The site on this ferritin, from the FCB group, poses a mixed chemical problem: its helices and an adjoining loop present aromatic and aliphatic side chains among acidic ones, so a binder must cover nonpolar surface while accommodating negative charge. All structures and effects on binding described here are computed, and none has been tested experimentally.

Target sequence: MPMLSKPMQDALNCQINVEFASANQYLALSAFFERINMKGCAHWMRIQHEEELAHGMKILDYIHDRDGEVTIGTVEAPDTNWGTPQEGFQAALDGERQNSKQIGDLVELATSEKDHSTHAFLQWFVNEQIEEEATAQDIIDKLTFVGDDRTGQFMIDQELAQRVPPPETQAEQD

Starting minibinder, 73 residues: SLDPRGIIARNRAIEEAGLARARTILDEYEASFQFFKALARADRQTGNPDHKRLLRRVMREVQRKFLAALRAQ

Computed backbone of the complex, before any changes:
Amino acid sequence: MPMLSKPMQDALNCQINVEFASANQYLALSAFFERINMKGCAHWMRIQHEEELAHGMKILDYIHDRDGEVTIGTVEAPDTNWGTPQEGFQAALDGERQNSKQIGDLVELATSEKDHSTHAFLQWFVNEQIEEEATAQDIIDKLTFVGDDRTGQFMIDQELAQRVPPPETQAEQD
Amino acid sequence: SLDPRGIIARNRAIEEAGLARARTILDEYEASFQFFKALARADRQTGNPDHKRLLRRVMREVQRKFLAALRAQ
């Protein structure tokens, strides 16, 4: 099996930093929802933060499996405030859409280099992004549906409070 | 003031009524939201401004009916 090309290794390392920046964005969103007393939304964002860290680690492990070199770059500070709950989840959706484009660019690079292992590895991320965008859009639709109604907002917040971490991150909370 | 048995019975009745209201709200929520979500998806998919206008009008009516039902609880 050929080793990672330099362009592919560089692009994968850049993607690790994208995933860590996304993780920090979700942590900032969690803090925002705590400040506006929507603790279910804050919980939901906290679990998403953990998943984004795991996504970065998944790429890191893959680079090492291919005998590549991992480099960790600077991660920009996230925004600190959003206006409404809907705007907070819209920022999450916008970030997921940008990440989906970047995953697509990685798939194109792997294809152009005939890097079959990286192409196969990236398919997990392609499918994950479909779920991430759909989930964020669904929550935006729920928040739009209930509008400013306090009882409706409380119902959605309680629903989001029920989110359970995936098995890999769930062990860390025991 | 009532005796302890009367207080317990009244508190149980209040709790049971609250649970019945919660179930009614959840049933109305599910039906109304699924319809609203389908309309919202159609609104995002169409480029036709006349279709968007109609879809958004229906979405507002679905929302209004649900919120009125929620407030009546």

The starting design, which is the first incumbent, meets the target through its second and third helices. Each step mutates the incumbent and is compared with it.

The first step, L70V, is predicted to be harmful. Binder Leu70, on helix 3, packs against target Thr151, and valine keeps that contact. The contacts therefore do not explain the loss, although the shorter side chain may fill the space less well. Leucine stays.

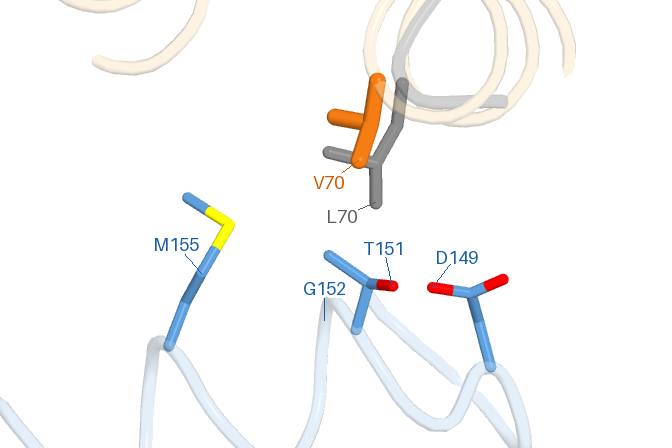
L70V near target Asp149, Thr151, Gly152 and Met155, with the old side chain in gray, the new one in orange and target residues in blue. Only one of the repeated predictions is pictured each time, with dashes for its possible hydrogen bonds; some don't hold up in repeat predictions, and the text doesn't count them.

F33A+F36Q brings a large predicted loss. On binder helix 2, Phe33 lies against target Asp141, Lys142 and Phe145, and Phe36 against Thr144 and Phe145. With a methyl group and a polar amide in their places, the binder has no reliable modeled position. Lost nonpolar cover is a likely cause, but the two effects cannot be separated.

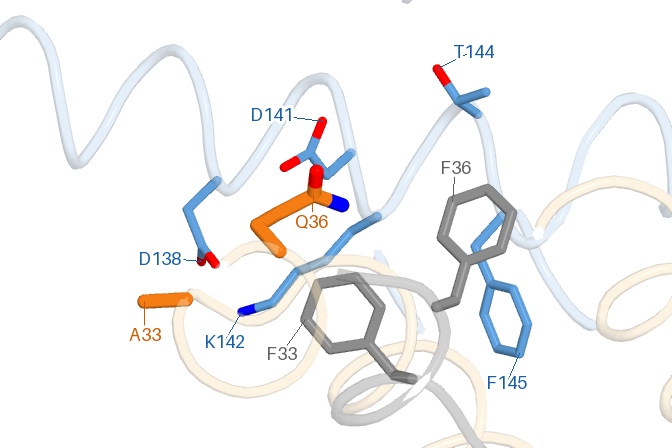
F33A+F36Q overlaid on the incumbent's pose, near target Asp141, Lys142, Thr144 and Phe145.

Computed binding also goes down sharply with Q63F+F66W. Both helix 3 residues originally touch target Phe145, and Gln63 hydrogen-bonds to the backbone of Thr144 and Phe145. The variant cannot be placed with confidence. Phenylalanine cannot make those hydrogen bonds and tryptophan may crowd the site, so either could be responsible.

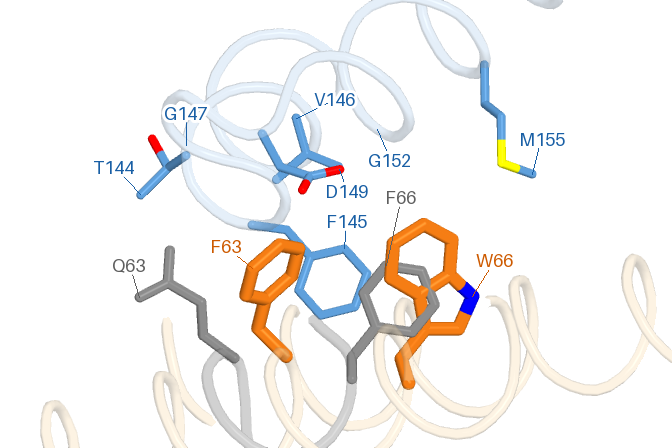
Q63F+F66W near target Thr144, Phe145, Val146 and Met155.

F36H, on its own, comes out far behind in the prediction. Phe36 rests on target Thr144 and Phe145, whereas the histidine variant finds no dependable binding geometry. Histidine is aromatic but smaller and more polar, which suggests that a ring alone is insufficient and that this position needs a hydrophobic face.

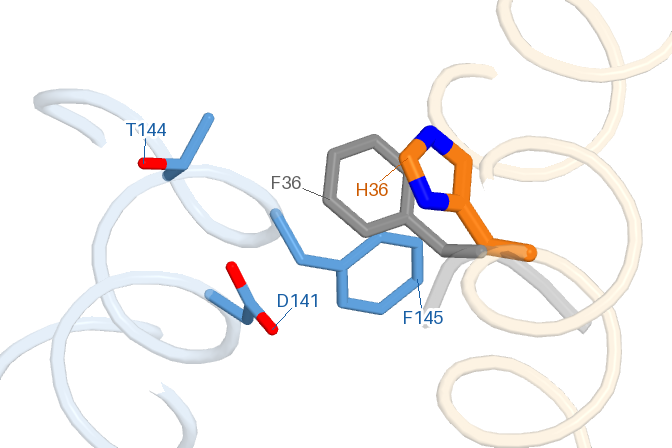
F36H beside target Asp141, Thr144 and Phe145.

L26K+F66M gives a large predicted gain and becomes the incumbent. Binder position 26, on helix 2, only grazes target Met155 as either leucine or lysine, and Met66 packs on Phe145 as Phe66 did. Binder Val62 now reaches Phe145, while Tyr29 loses target Ile156 and Leu70 loses Thr151. These shifts offer no clear explanation, and this step alone cannot assign credit to either mutation.

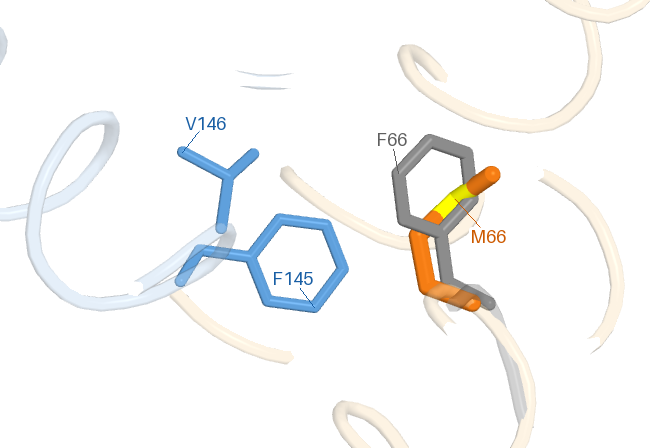
F66M, from L26K+F66M, beside target Phe145 and Val146.

H51D is predicted to be harmless, leaving computed binding about level. Neither histidine nor aspartate at this helix 3 position makes a lasting contact with the target, which probably explains why the added charge matters so little. The mutation is not carried forward.

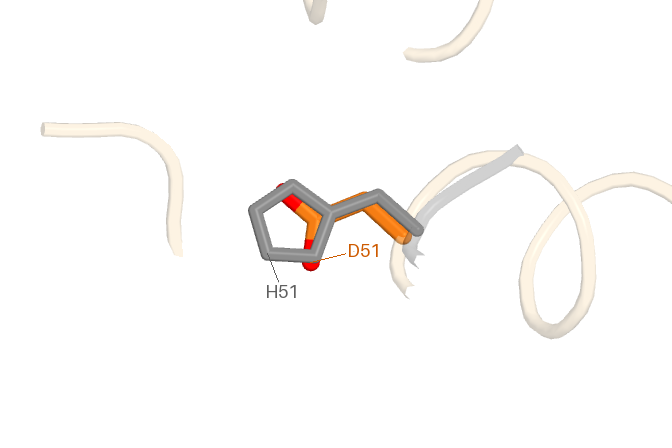
H51D, with no target residue close enough to be drawn.

The reversion M66F is predicted to be advantageous and yields a new incumbent. Where Met66 touches target Phe145, the restored ring spans Phe145 and Met155. Binder Tyr29 regains Ile156 and Leu70 regains Thr151, while Val62 leaves Phe145. A broad, rigid ring appears to fit this nonpolar patch better than a flexible thioether.

The incumbent now differs from the start only by L26K, so the earlier gain can be credited to the lysine. Its attraction to the acidic target over a distance is a possible reason, but no salt bridge is seen to support this.

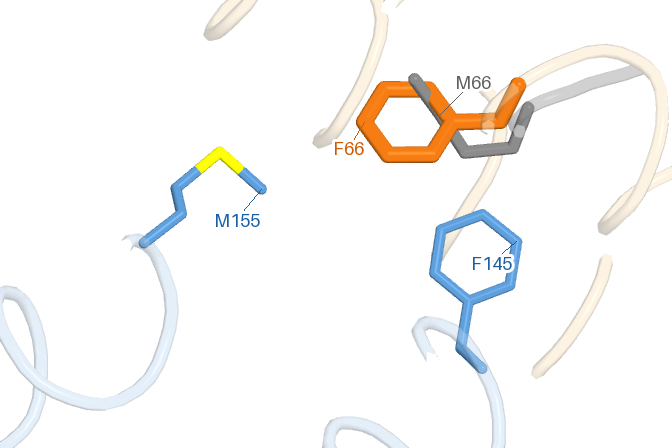
M66F beside target Phe145 and Met155.

F33T+F36K is predicted to be severely damaging. The rings that cover target Phe145 and its neighbors give way to a small polar residue and a charged one, and no credible complex emerges. Although lysine is complementary in charge to nearby Asp141, that apparently cannot compensate for removing both rings.

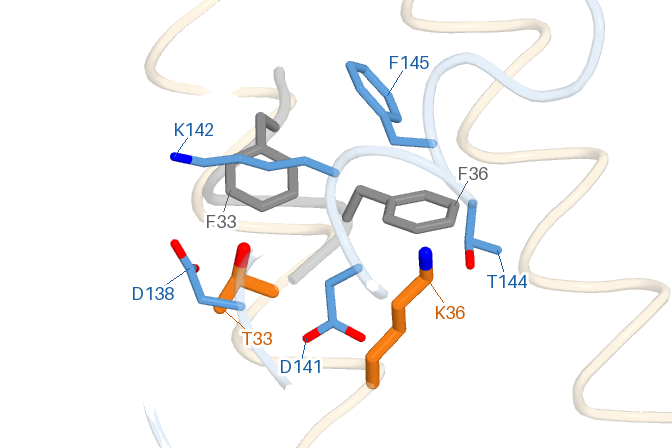
F33T+F36K superimposed on the incumbent's pose, near target Asp138, Asp141, Lys142, Thr144 and Phe145.

With F36W+R44Y, computed binding falls steeply. Trp36 keeps the contacts with target Thr144 and Phe145 and extends to Asp141. On the same binder helix, Arg44 lies along Gln137 and forms a salt bridge with Asp141, whereas Tyr44 makes no persistent contact. The missing ion pair is a plausible cause, though tryptophan's own effect is unresolved.

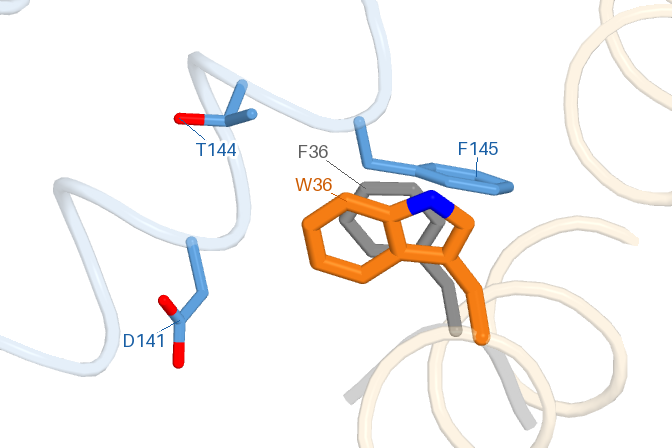
F36W, from F36W+R44Y, beside target Asp141, Thr144 and Phe145.

A large predicted loss follows F36K+L70R. Charged side chains replace binder Phe36, which meets target Thr144 and Phe145, and Leu70, which meets Thr151, and the binder's placement becomes uncertain. Burying charge at these packing positions is probably costly even on an acidic target, although neither mutation is isolated here.

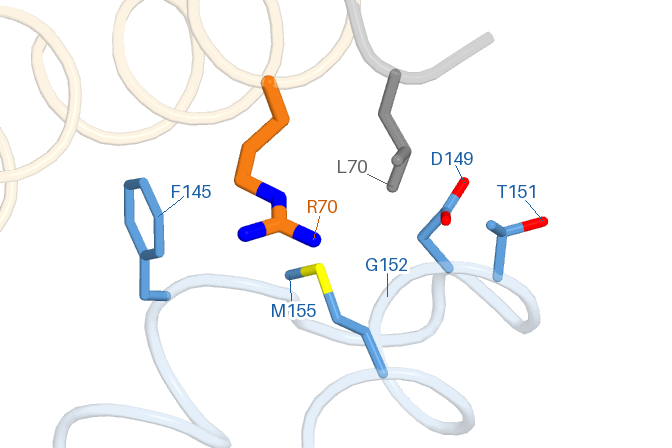
L70R, from F36K+L70R, overlaid on the incumbent's pose near target Asp149, Thr151 and Met155.

K37H+R44Q comes out far behind in the prediction. Lys37, on binder helix 2, forms a salt bridge with target Asp138. His37 instead hydrogen-bonds to Asp138 and Asp141 and packs on the latter, while Gln44 loses the bridge to Asp141 and only brushes Gln137. Neutral hydrogen bonds seem a poor exchange for ion pairs on this acidic stretch.

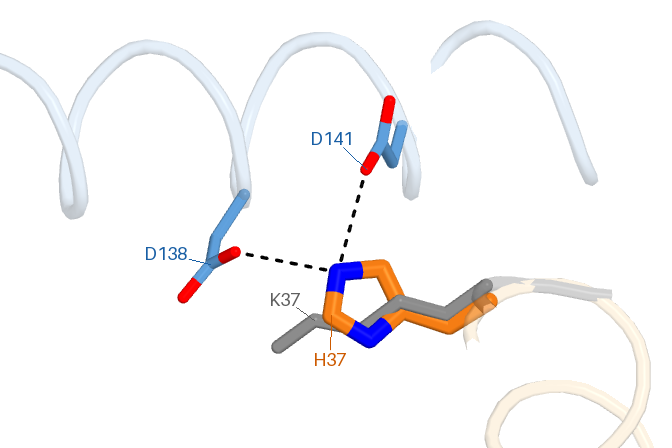
K37H, from K37H+R44Q, beside target Asp138 and Asp141.

R44K+F66I is predicted to be very harmful. In the incumbent, Arg44 engages target Gln137 and Asp141, and Phe66 covers Phe145 and Met155; the variant has no well-defined pose. Lysine retains the charge with less reach, and isoleucine remains nonpolar without a flat ring, so either change in shape could matter.

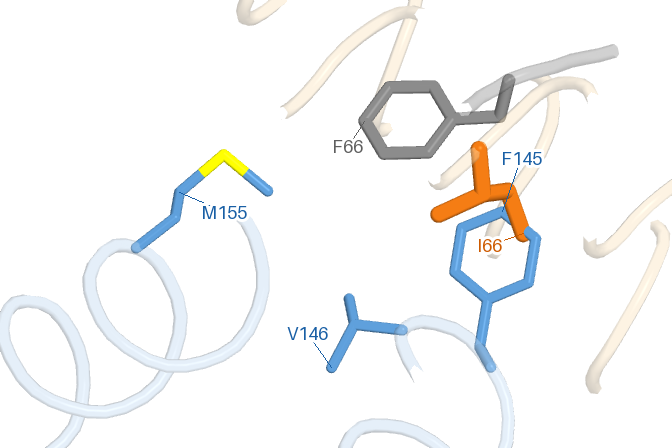
F66I, from R44K+F66I, laid over the incumbent's pose near target Phe145, Val146 and Met155.

R44K alone produces a large predicted loss. Unlike arginine, Lys44 makes no salt bridge with target Asp141 and scarcely meets Gln137. Positive charge thus seems insufficient without arginine's length and its planar guanidinium group, which can donate hydrogen bonds to both oxygens of a carboxylate. This mutation could account for much of the preceding result.

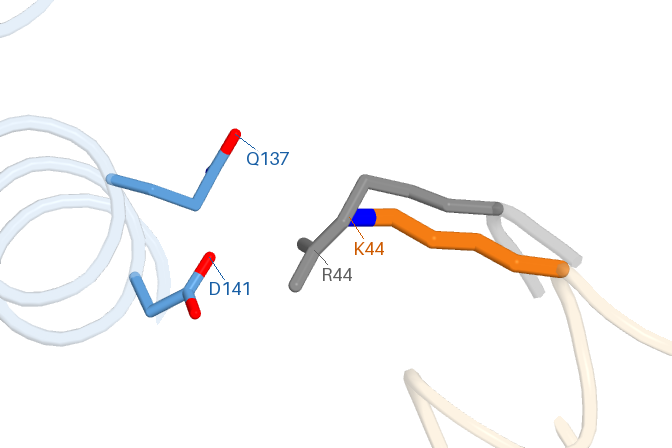
R44K beside target Gln137 and Asp141.

Computed binding goes down heavily with R44H+F66Y. His44 forfeits the salt bridge to target Asp141 and has only marginal contact with Gln137. Tyr66 keeps Phe145 but loses Met155, and the binder shifts on the target. Histidine's short reach fits the pattern at position 44; the added hydroxyl at 66 may also contribute.

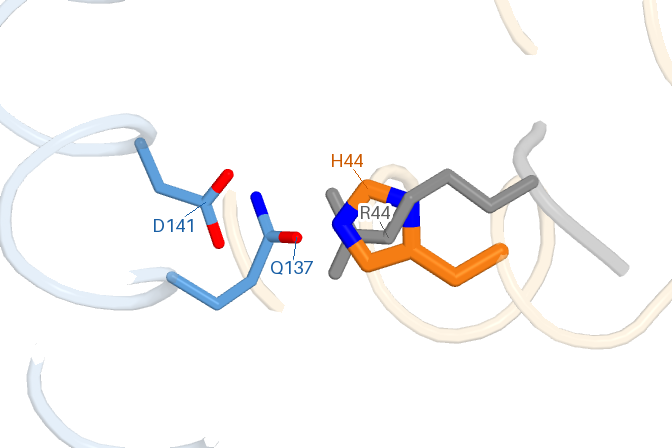
R44H, from R44H+F66Y, beside target Gln137 and Asp141.

F36M+K37E is predicted to be strongly damaging. Met36 retains target Phe145 but gives up the contact Phe36 makes with Thr144. Glu37 places a negative charge close to Asp138, where Lys37 forms a salt bridge. Repulsion and reduced packing are both plausible causes, and their shares are unknown.

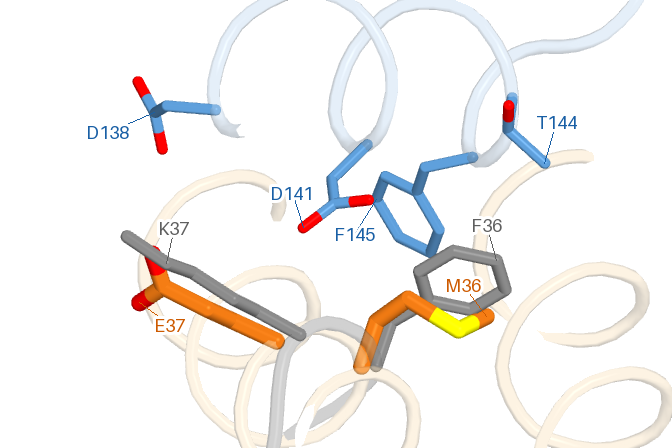
F36M+K37E near target Asp138, Asp141, Thr144 and Phe145.

The best design overall is the incumbent obtained with M66F, which carries L26K as its only net mutation. It comes out far ahead of the start in the prediction, and its interface is modeled with confidence.

Final sequence: SLDPRGIIARNRAIEEAGLARARTIKDEYEASFQFFKALARADRQTGNPDHKRLLRRVMREVQRKFLAALRAQ

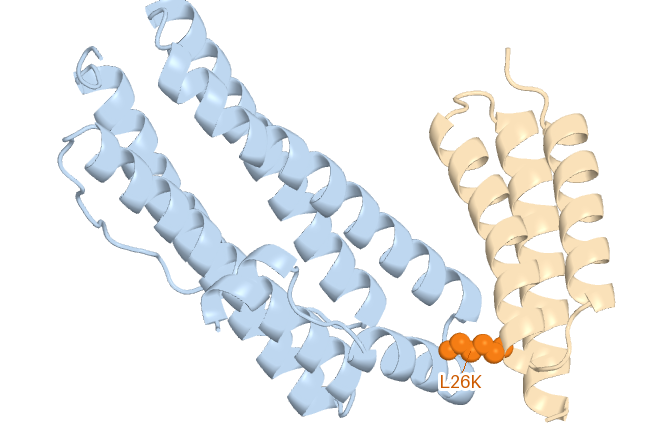
The final complex, with the target in pale blue, the binder in pale orange and the side chain that differs from the start as orange spheres.

The predictions favor a binder that surrounds target Phe145 with aromatic side chains, here Tyr29, Phe33, Phe36 and Phe66. Phenylalanine is preferred to histidine at 36 and to methionine at 66, where it also reaches Met155. Along helix 3, Gln63 supplies hydrogen bonds to the target backbone, Leu67 packs on Asp149, and leucine suits Thr151 better than valine does at position 70. Tyr29 and Leu67 are never varied, and Phe33, Lys37 and Gln63 change only alongside other residues, so their individual requirements are less certain.

Around this core, the predictions favor positive charge: arginine specifically at 44 for target Asp141, lysine at 37 for Asp138, and lysine at the peripheral position 26, whose benefit the contacts leave unexplained. They disfavor polar or charged replacements for the rings around Phe145, shorter side chains at 44, and negative charge facing the target's aspartates.